# Replacements in a minibinder against a DUF503 protein

An isoleucine, flanked by an aspartate and a glutamine, offered a hydrophobic foothold on an otherwise largely polar and acidic site. The site comprised a strand and a neighboring helix of the target, a DUF503 domain-containing protein from Alkalibaculum, and the binder was a helical miniprotein of 84 residues. All structures and outcomes described here were computed, and none was measured by experiment.

Target sequence: MVALICQVEMRIQDATTLKEKRSVVKSIIERTKKKHFISIIESDFQDFWQKSQLSFAFCSLNLKDADKKLNNILDYIESNPYIEVYDIQREEVHL

Starting binder sequence: SNLSLKEAIKRINEGTKIFKKSGYKNEEAKKELGDIAKFLLENSKDKKVRKQAKAALEEYEKDPKIFYHALLSLNHEARKAAAQ

In silico complex, binder last:
Amino acid sequence: MVALICQVEMRIQDATTLKEKRSVVKSIIERTKKKHFISIIESDFQDFWQKSQLSFAFCSLNLKDADKKLNNILDYIESNPYIEVYDIQREEVHL
Amino acid sequence: SNLSLKEAIKRINEGTKIFKKSGYKNEEAKKELGDIAKFLLENSKDKKVRKQAKAALEEYEKDPKIFYHALLSLNHEARKAAAQ
């Protein structure tokens, strides 16, 4: 069994107010949580209108499956045309 | 004469933008990114940089999106190593 803890930094293109940014980020978090059944939060840059850090975690049977799920989650997040993921940090725990 | 860690970070940042914008189809950018990952695997003193470089190279011929995401993780570790 492996657990991944991931932090991604992303740009929110075309956000001109903090209210717009927070609405976009909230939508991404709720949709990604429901689609992939993961724990996910905004973990930094809450007061920045054009960037956000999302942190998420999940379990998989092995690292190969965890990498596939990570890629599917990233593809889902980036399917929003206003979003660019530009940094990915990951940590893995094997039990 | 060899690629510095800071220059590798710069080239990965530029190359990943080009690669993504082409829909992961720009073969010249892909080759350059692979060469940089190989250089980091062979020459970096940082274990996490070497591990992420190896992970990216394992995906080089398989899935271009996974290769791209692995390069973002590699560049994260490279920036962290450069700041120490």

In the starting model, helix 4 of the binder lay against that isoleucine, target Ile88. Binder Leu72 rested on target Val85, Tyr86 and Ile88, while binder His69 and His76 combined packing with hydrogen bonds on either side. Around them, binder Lys20, Lys48, Lys51 and Arg79 formed salt bridges with target Glu78, Glu91, Glu92 and Asp87, respectively. Each trial made one or two replacements in the binder and was compared with the template, meaning the best design up to that point.

## The target strand and adjoining helix

Trial 1 changed Lys51 to Tyr and Leu was put in place of His76, and predicted affinity was much lower. In the template, Lys51 had paired with target Glu92, and His76 had hydrogen-bonded to target Asp87 and Gln89 while packing against both and Ile88. Tyrosine lacks the charge and leucine the polar atoms for those roles. The variant could not be placed reliably on the target, and the two effects could not be separated.

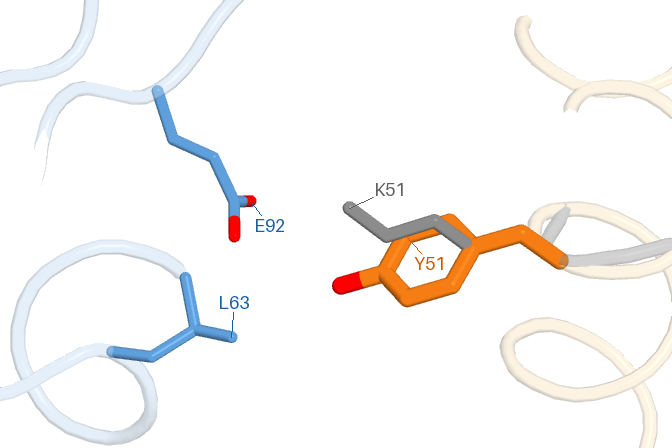
Lys51 to Tyr is shown near target Leu63 and Glu92, with the variant overlaid on the template's pose, the old side chain gray, the new one orange and target residues blue. Only one of the repeated predictions is pictured each time, with dashes for its possible hydrogen bonds; a bond that most other predictions lack is treated as absent in the text.

In trial 2, Ile66 to Phe together with Leu72 to Phe was predicted to weaken binding. Ile66 had leaned on target Asn71, and Leu72 on the strand around Val85 and Ile88. Both positions stayed hydrophobic, so the bulk or flat shape of a ring may have fitted poorly at one or both. With no dependable pose for the variant, this remained an inference.

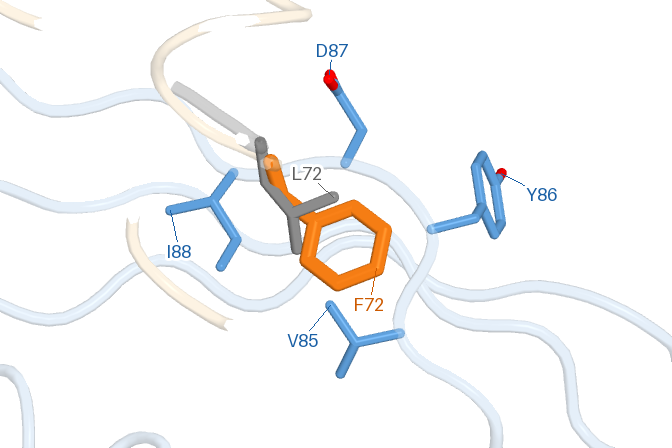
Leu72 to Phe is shown with target Val85, Tyr86, Asp87 and Ile88.

Trial 3 changed Ile66 to Ser and Leu72 to Gly, and the modelled interaction became far weaker. The binding position was again uncertain. These replacements removed most of the hydrocarbon that had met target Asn71 and the strand, and glycine also tends to destabilize a helix, so lost packing and a looser helix 4 were both plausible causes.

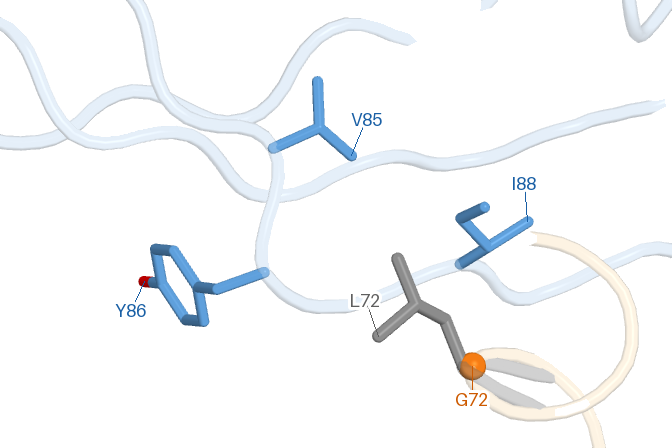
Leu72 to Gly is shown overlaid on the template's pose, beside target Val85, Tyr86 and Ile88.

Trial 4 combined His69 to Tyr with His76 to Lys and was computed to be highly unfavorable. His69 had bridged the target's helix and strand, hydrogen-bonding to Asn71 and Glu78 and packing on Leu74 and Ile88. Tyrosine places its polar group farther out, and lysine offers a flexible chain where His76 had offered a compact ring. Either mismatch could have accounted for the lack of a well-defined complex.

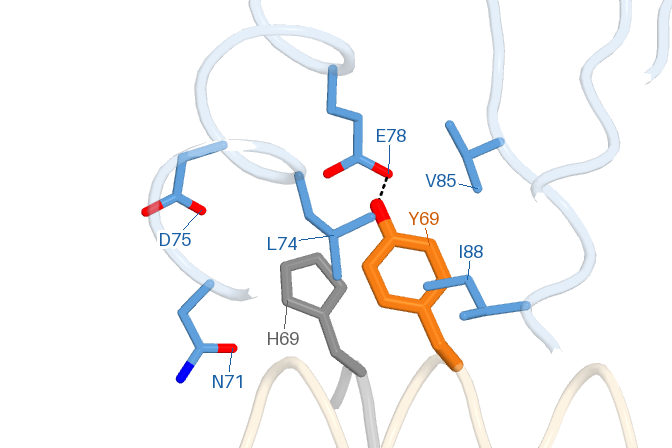
His69 to Tyr is shown among target Asn71, Leu74, Asp75, Glu78, Val85 and Ile88.

Trial 5 made His76 to Leu alone, which sharply lowered predicted affinity. No reliable pose emerged. Leucine is similar to histidine in size but cannot hydrogen-bond to target Asp87 or Gln89, which suggested that hydrophobic bulk was insufficient here. This replacement could by itself have explained trial 1, leaving the effect of Tyr51 unknown.

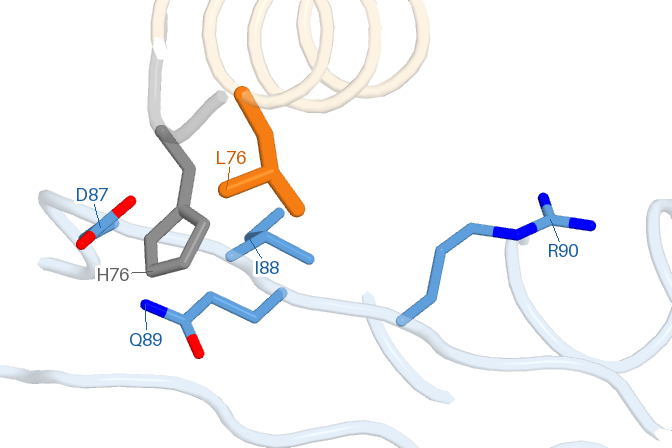
His76 to Leu is shown with target Asp87, Ile88, Gln89 and Arg90.

## The surroundings of target Asp67 and Asp87

In trial 6, Ala55 to Lys and Arg79 to Lys were together predicted to strengthen binding. Ala55, in helix 3, had made no lasting contact. Lys55 reached target Asp67 to form a salt bridge and lay against target Arg90, despite their like charges. Lys79 kept the bridge that arginine had made with target Asp87. The added ion pair was a plausible source of the gain, although neither replacement was tested alone. Both entered the template.

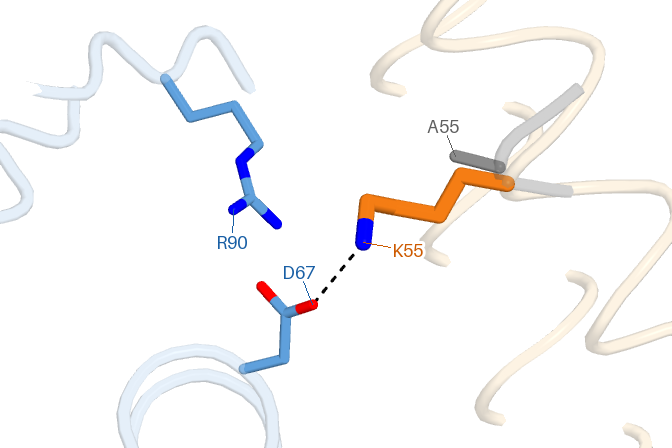
Ala55 to Lys is shown with target Asp67 and Arg90.

Trial 7 changed His76 to Lys and Lys79 to Ala, and the modelled interaction was much weaker. Both original residues had engaged target Asp87, one by a hydrogen bond and the other by a salt bridge. The variant had no trustworthy pose, suggesting that a lysine at position 76 could not cover for the loss of both.

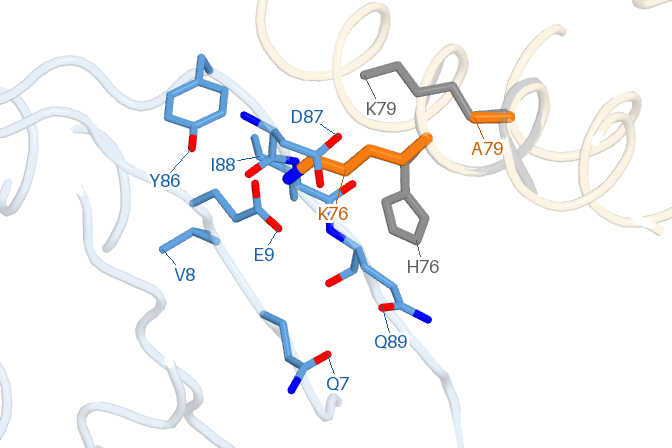
His76 to Lys and Lys79 to Ala are shown overlaid on the template's pose, with target Gln7, Val8, Glu9 and Tyr86 through Gln89.

His76 to Gln, in trial 8, gave a lower predicted affinity. Glutamine preserved the hydrogen bond to target Asp87 and the packing along Asp87 to Gln89, but the hydrogen bond to Gln89 disappeared, as did the salt bridge from binder Lys79. New contacts from binder Lys20, Tyr68 and Lys80, to target Glu84, the Val85 backbone and Glu91 respectively, apparently did not compensate. A polar amide seemed only a partial substitute for the ring.

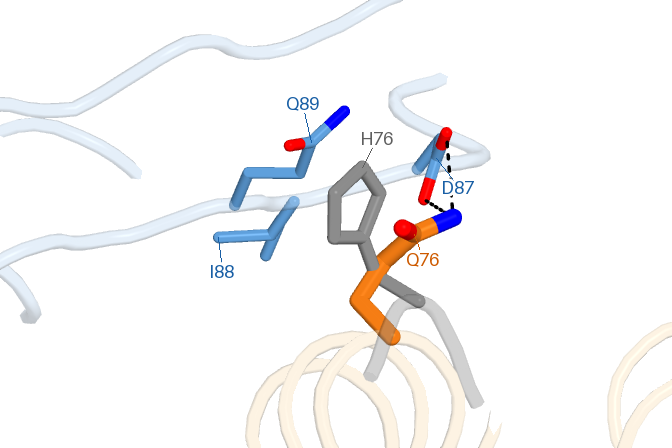
His76 to Gln is shown with target Asp87, Ile88 and Gln89.

Trial 9, Leu72 to Ala, was computed to be strongly unfavorable. The model no longer settled on a clear binding position. Alanine suits a helix well, so the likely cause was the lost packing on target Val85, Tyr86 and Ile88, which a methyl group is too short to maintain. Removal of the same side chain may also have accounted for trial 3.

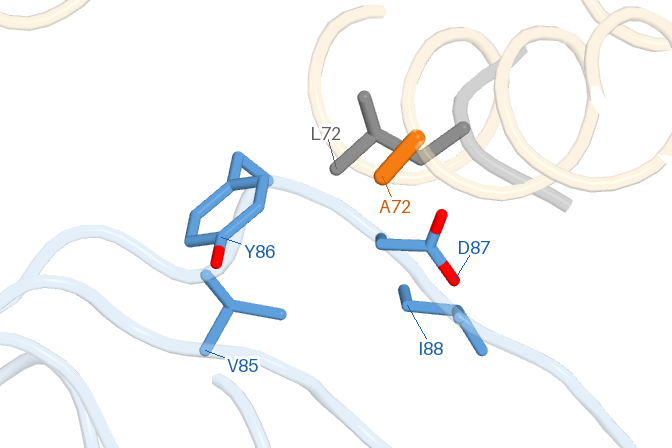
Leu72 to Ala is shown with target Val85, Tyr86, Asp87 and Ile88.

## Target Glu78 and the length of the strand

Trial 10 changed Tyr68 to Arg, and predicted affinity was much higher. Tyrosine had only grazed target Val85. Arginine formed salt bridges with target Glu78 and Glu84 and a hydrogen bond to the Val85 backbone, its long chain and broad, positive tip apparently well suited to this acidic patch. Elsewhere, binder Lys20 settled against target Glu84, and binder Lys17 came close to the like-charged target Arg11. Arg68 was carried forward.

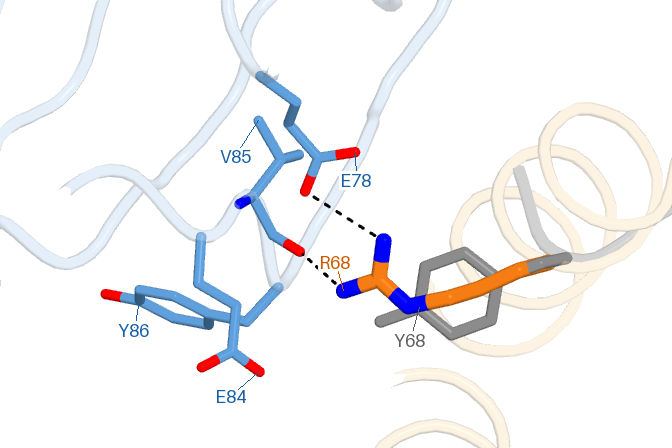
Tyr68 to Arg is shown with target Glu78, Glu84, Val85 and Tyr86.

Trial 11 repeated His76 to Leu on this template, and it was again predicted to weaken binding greatly. This time the complex could be modelled. Leucine touched only target Gln89, giving up the hydrogen bonding and the packing on Asp87 and Ile88, and binder Lys48 lost its bridge to target Glu91. Arg68 evidently did not make the histidine dispensable.

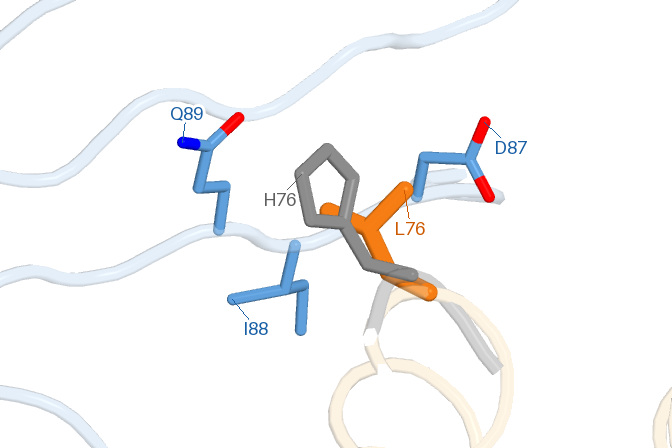
His76 to Leu is shown with target Asp87, Ile88 and Gln89.

Lys20 to Arg, in trial 12, left predicted affinity essentially unchanged. Arginine kept the packing on target Glu84 and added a salt bridge to Glu78 and a hydrogen bond to the Ile83 backbone. The extra contacts brought no evident benefit, perhaps because binder Arg68 already served Glu78. The template retained Lys20.

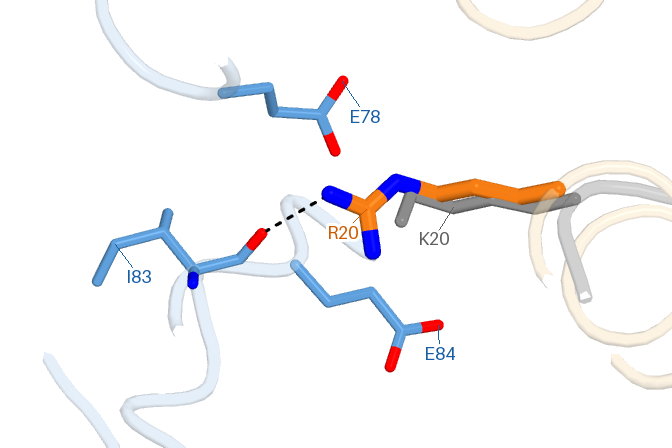
Lys20 to Arg is shown with target Glu78, Ile83 and Glu84.

With Ile66 to Leu and Arg68 to Gln in trial 13, the modelled interaction became far weaker. Leu66 packed on target Asn71 as isoleucine had, whereas the shorter, neutral Gln68 held none of arginine's contacts. Binder Lys20 shifted from target Glu84 to a salt bridge with Glu78, and binder His69 made a hydrogen bond to Asn71. The contacts pointed to the loss of arginine, in agreement with trial 10, though a cost from Leu66 was not excluded.

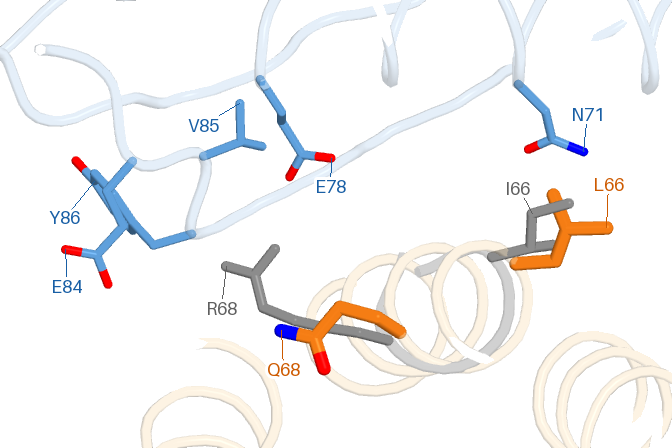
Arg68 to Gln and Ile66 to Leu are shown with target Asn71, Glu78, Glu84, Val85 and Tyr86.

## Target Asn71 and the stretch from Asp87 to Glu91

In trial 14, Gln52 to Phe was computed to be favorable. Glutamine had scarcely reached target Arg90, whereas phenylalanine packed against it. An aromatic ring can pair well with both the hydrocarbon chain and the charged end of an arginine, which may explain the gain even though binder Arg68 lost its bridge to target Glu84. Phe52 joined the template.

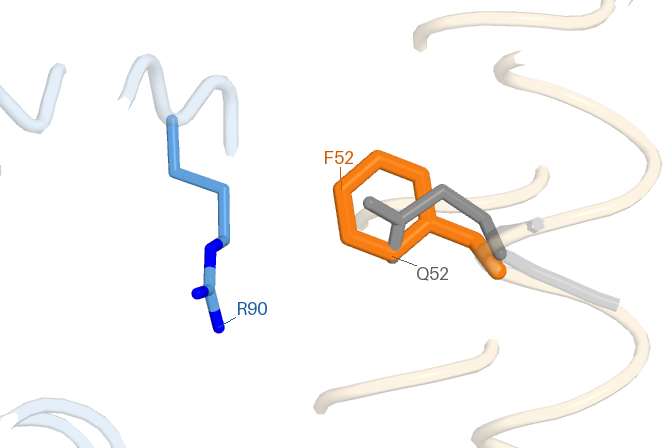
Gln52 to Phe is shown with target Arg90.

Trial 15 paired Ala29 to Val with Ile66 to Ala, and predicted affinity rose. Position 29, in helix 2, made no persistent target contact before or after. Ala66 only brushed target Asn71, where isoleucine had packed, and binder Lys65 lost a salt bridge with target Asp75. The contacts did not explain the improvement, and neither replacement could be credited alone. Both were kept.

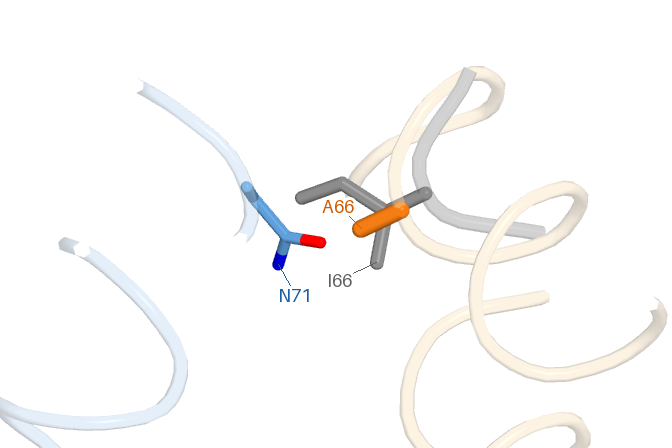
Ile66 to Ala is shown with target Asn71.

Lys48 to Glu, in trial 16, had no appreciable effect on the modelled interaction. The charge reversal removed a salt bridge with target Glu91, and glutamate found no stable partner. Ion pairs exposed to water often contribute little, which may have been the case here. Lys48 remained in the template.

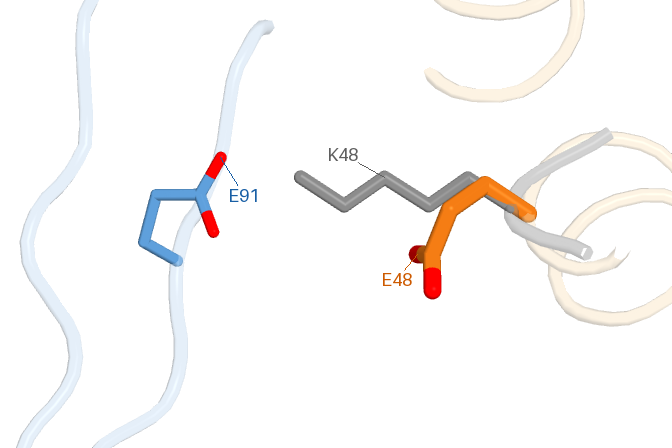
Lys48 to Glu is shown with target Glu91.

Trial 17 changed Ala66 to Leu and His76 to Asn and was predicted to weaken binding considerably. Leu66 restored packing on target Asn71, and Asn76 reproduced the template histidine's hydrogen bond to target Asp87 and its packing along Asp87 to Gln89. The contacts therefore gave no clear reason for the loss. A poorer fit of asparagine would have agreed with the other results at position 76, but Leu66 could also have contributed.

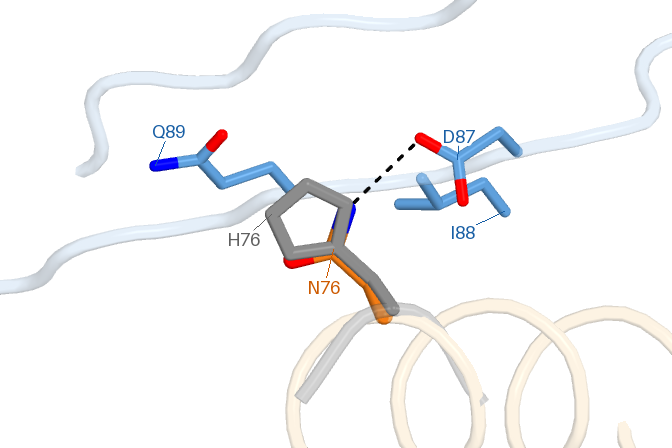
His76 to Asn is shown with target Asp87, Ile88 and Gln89.

## The interface as a whole

The best design was that of trial 15, which carried Ala29 to Val, Gln52 to Phe, Ala55 to Lys, Ile66 to Ala, Tyr68 to Arg and Arg79 to Lys. Its predicted affinity was much higher than that of the starting binder, and its interface was modelled with confidence.

Final binder sequence: SNLSLKEAIKRINEGTKIFKKSGYKNEEVKKELGDIAKFLLENSKDKKVRKFAKKALEEYEKDPKAFRHALLSLNHEAKKAAAQ

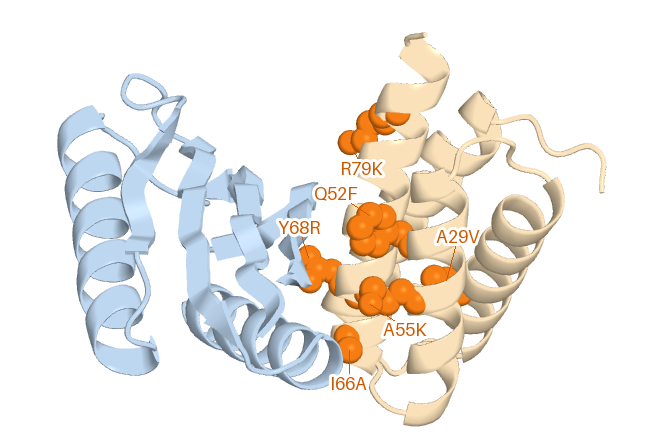
The final complex is shown with the target pale blue, the binder pale orange and the side chains that differ from the start as orange spheres.

For this target, the predictions favored a helix laid along the strand around Ile88. The binder positions that most clearly carried the interface were 68, with an arginine reaching target Glu78 and the Val85 backbone; 72, with a leucine covering target Val85, Tyr86 and Ile88; and 76, with a histidine that both packed and hydrogen-bonded at target Asp87. An aromatic ring at position 52, against target Arg90, added to these. The favored design also held His69 between the target's helix and strand, lysines at 55 and 79 facing target Asp67 and Asp87, and a small residue at 66, although none of these was tested in isolation.

The predictions argued against shrinking Leu72 or replacing His76, even with a polar residue, and more tentatively against a neutral side chain at 68 or added bulk at 66 and 72. Adding a salt bridge at position 20 or removing one at 48 mattered little, so positive charge was favored at particular places on this acidic surface rather than everywhere.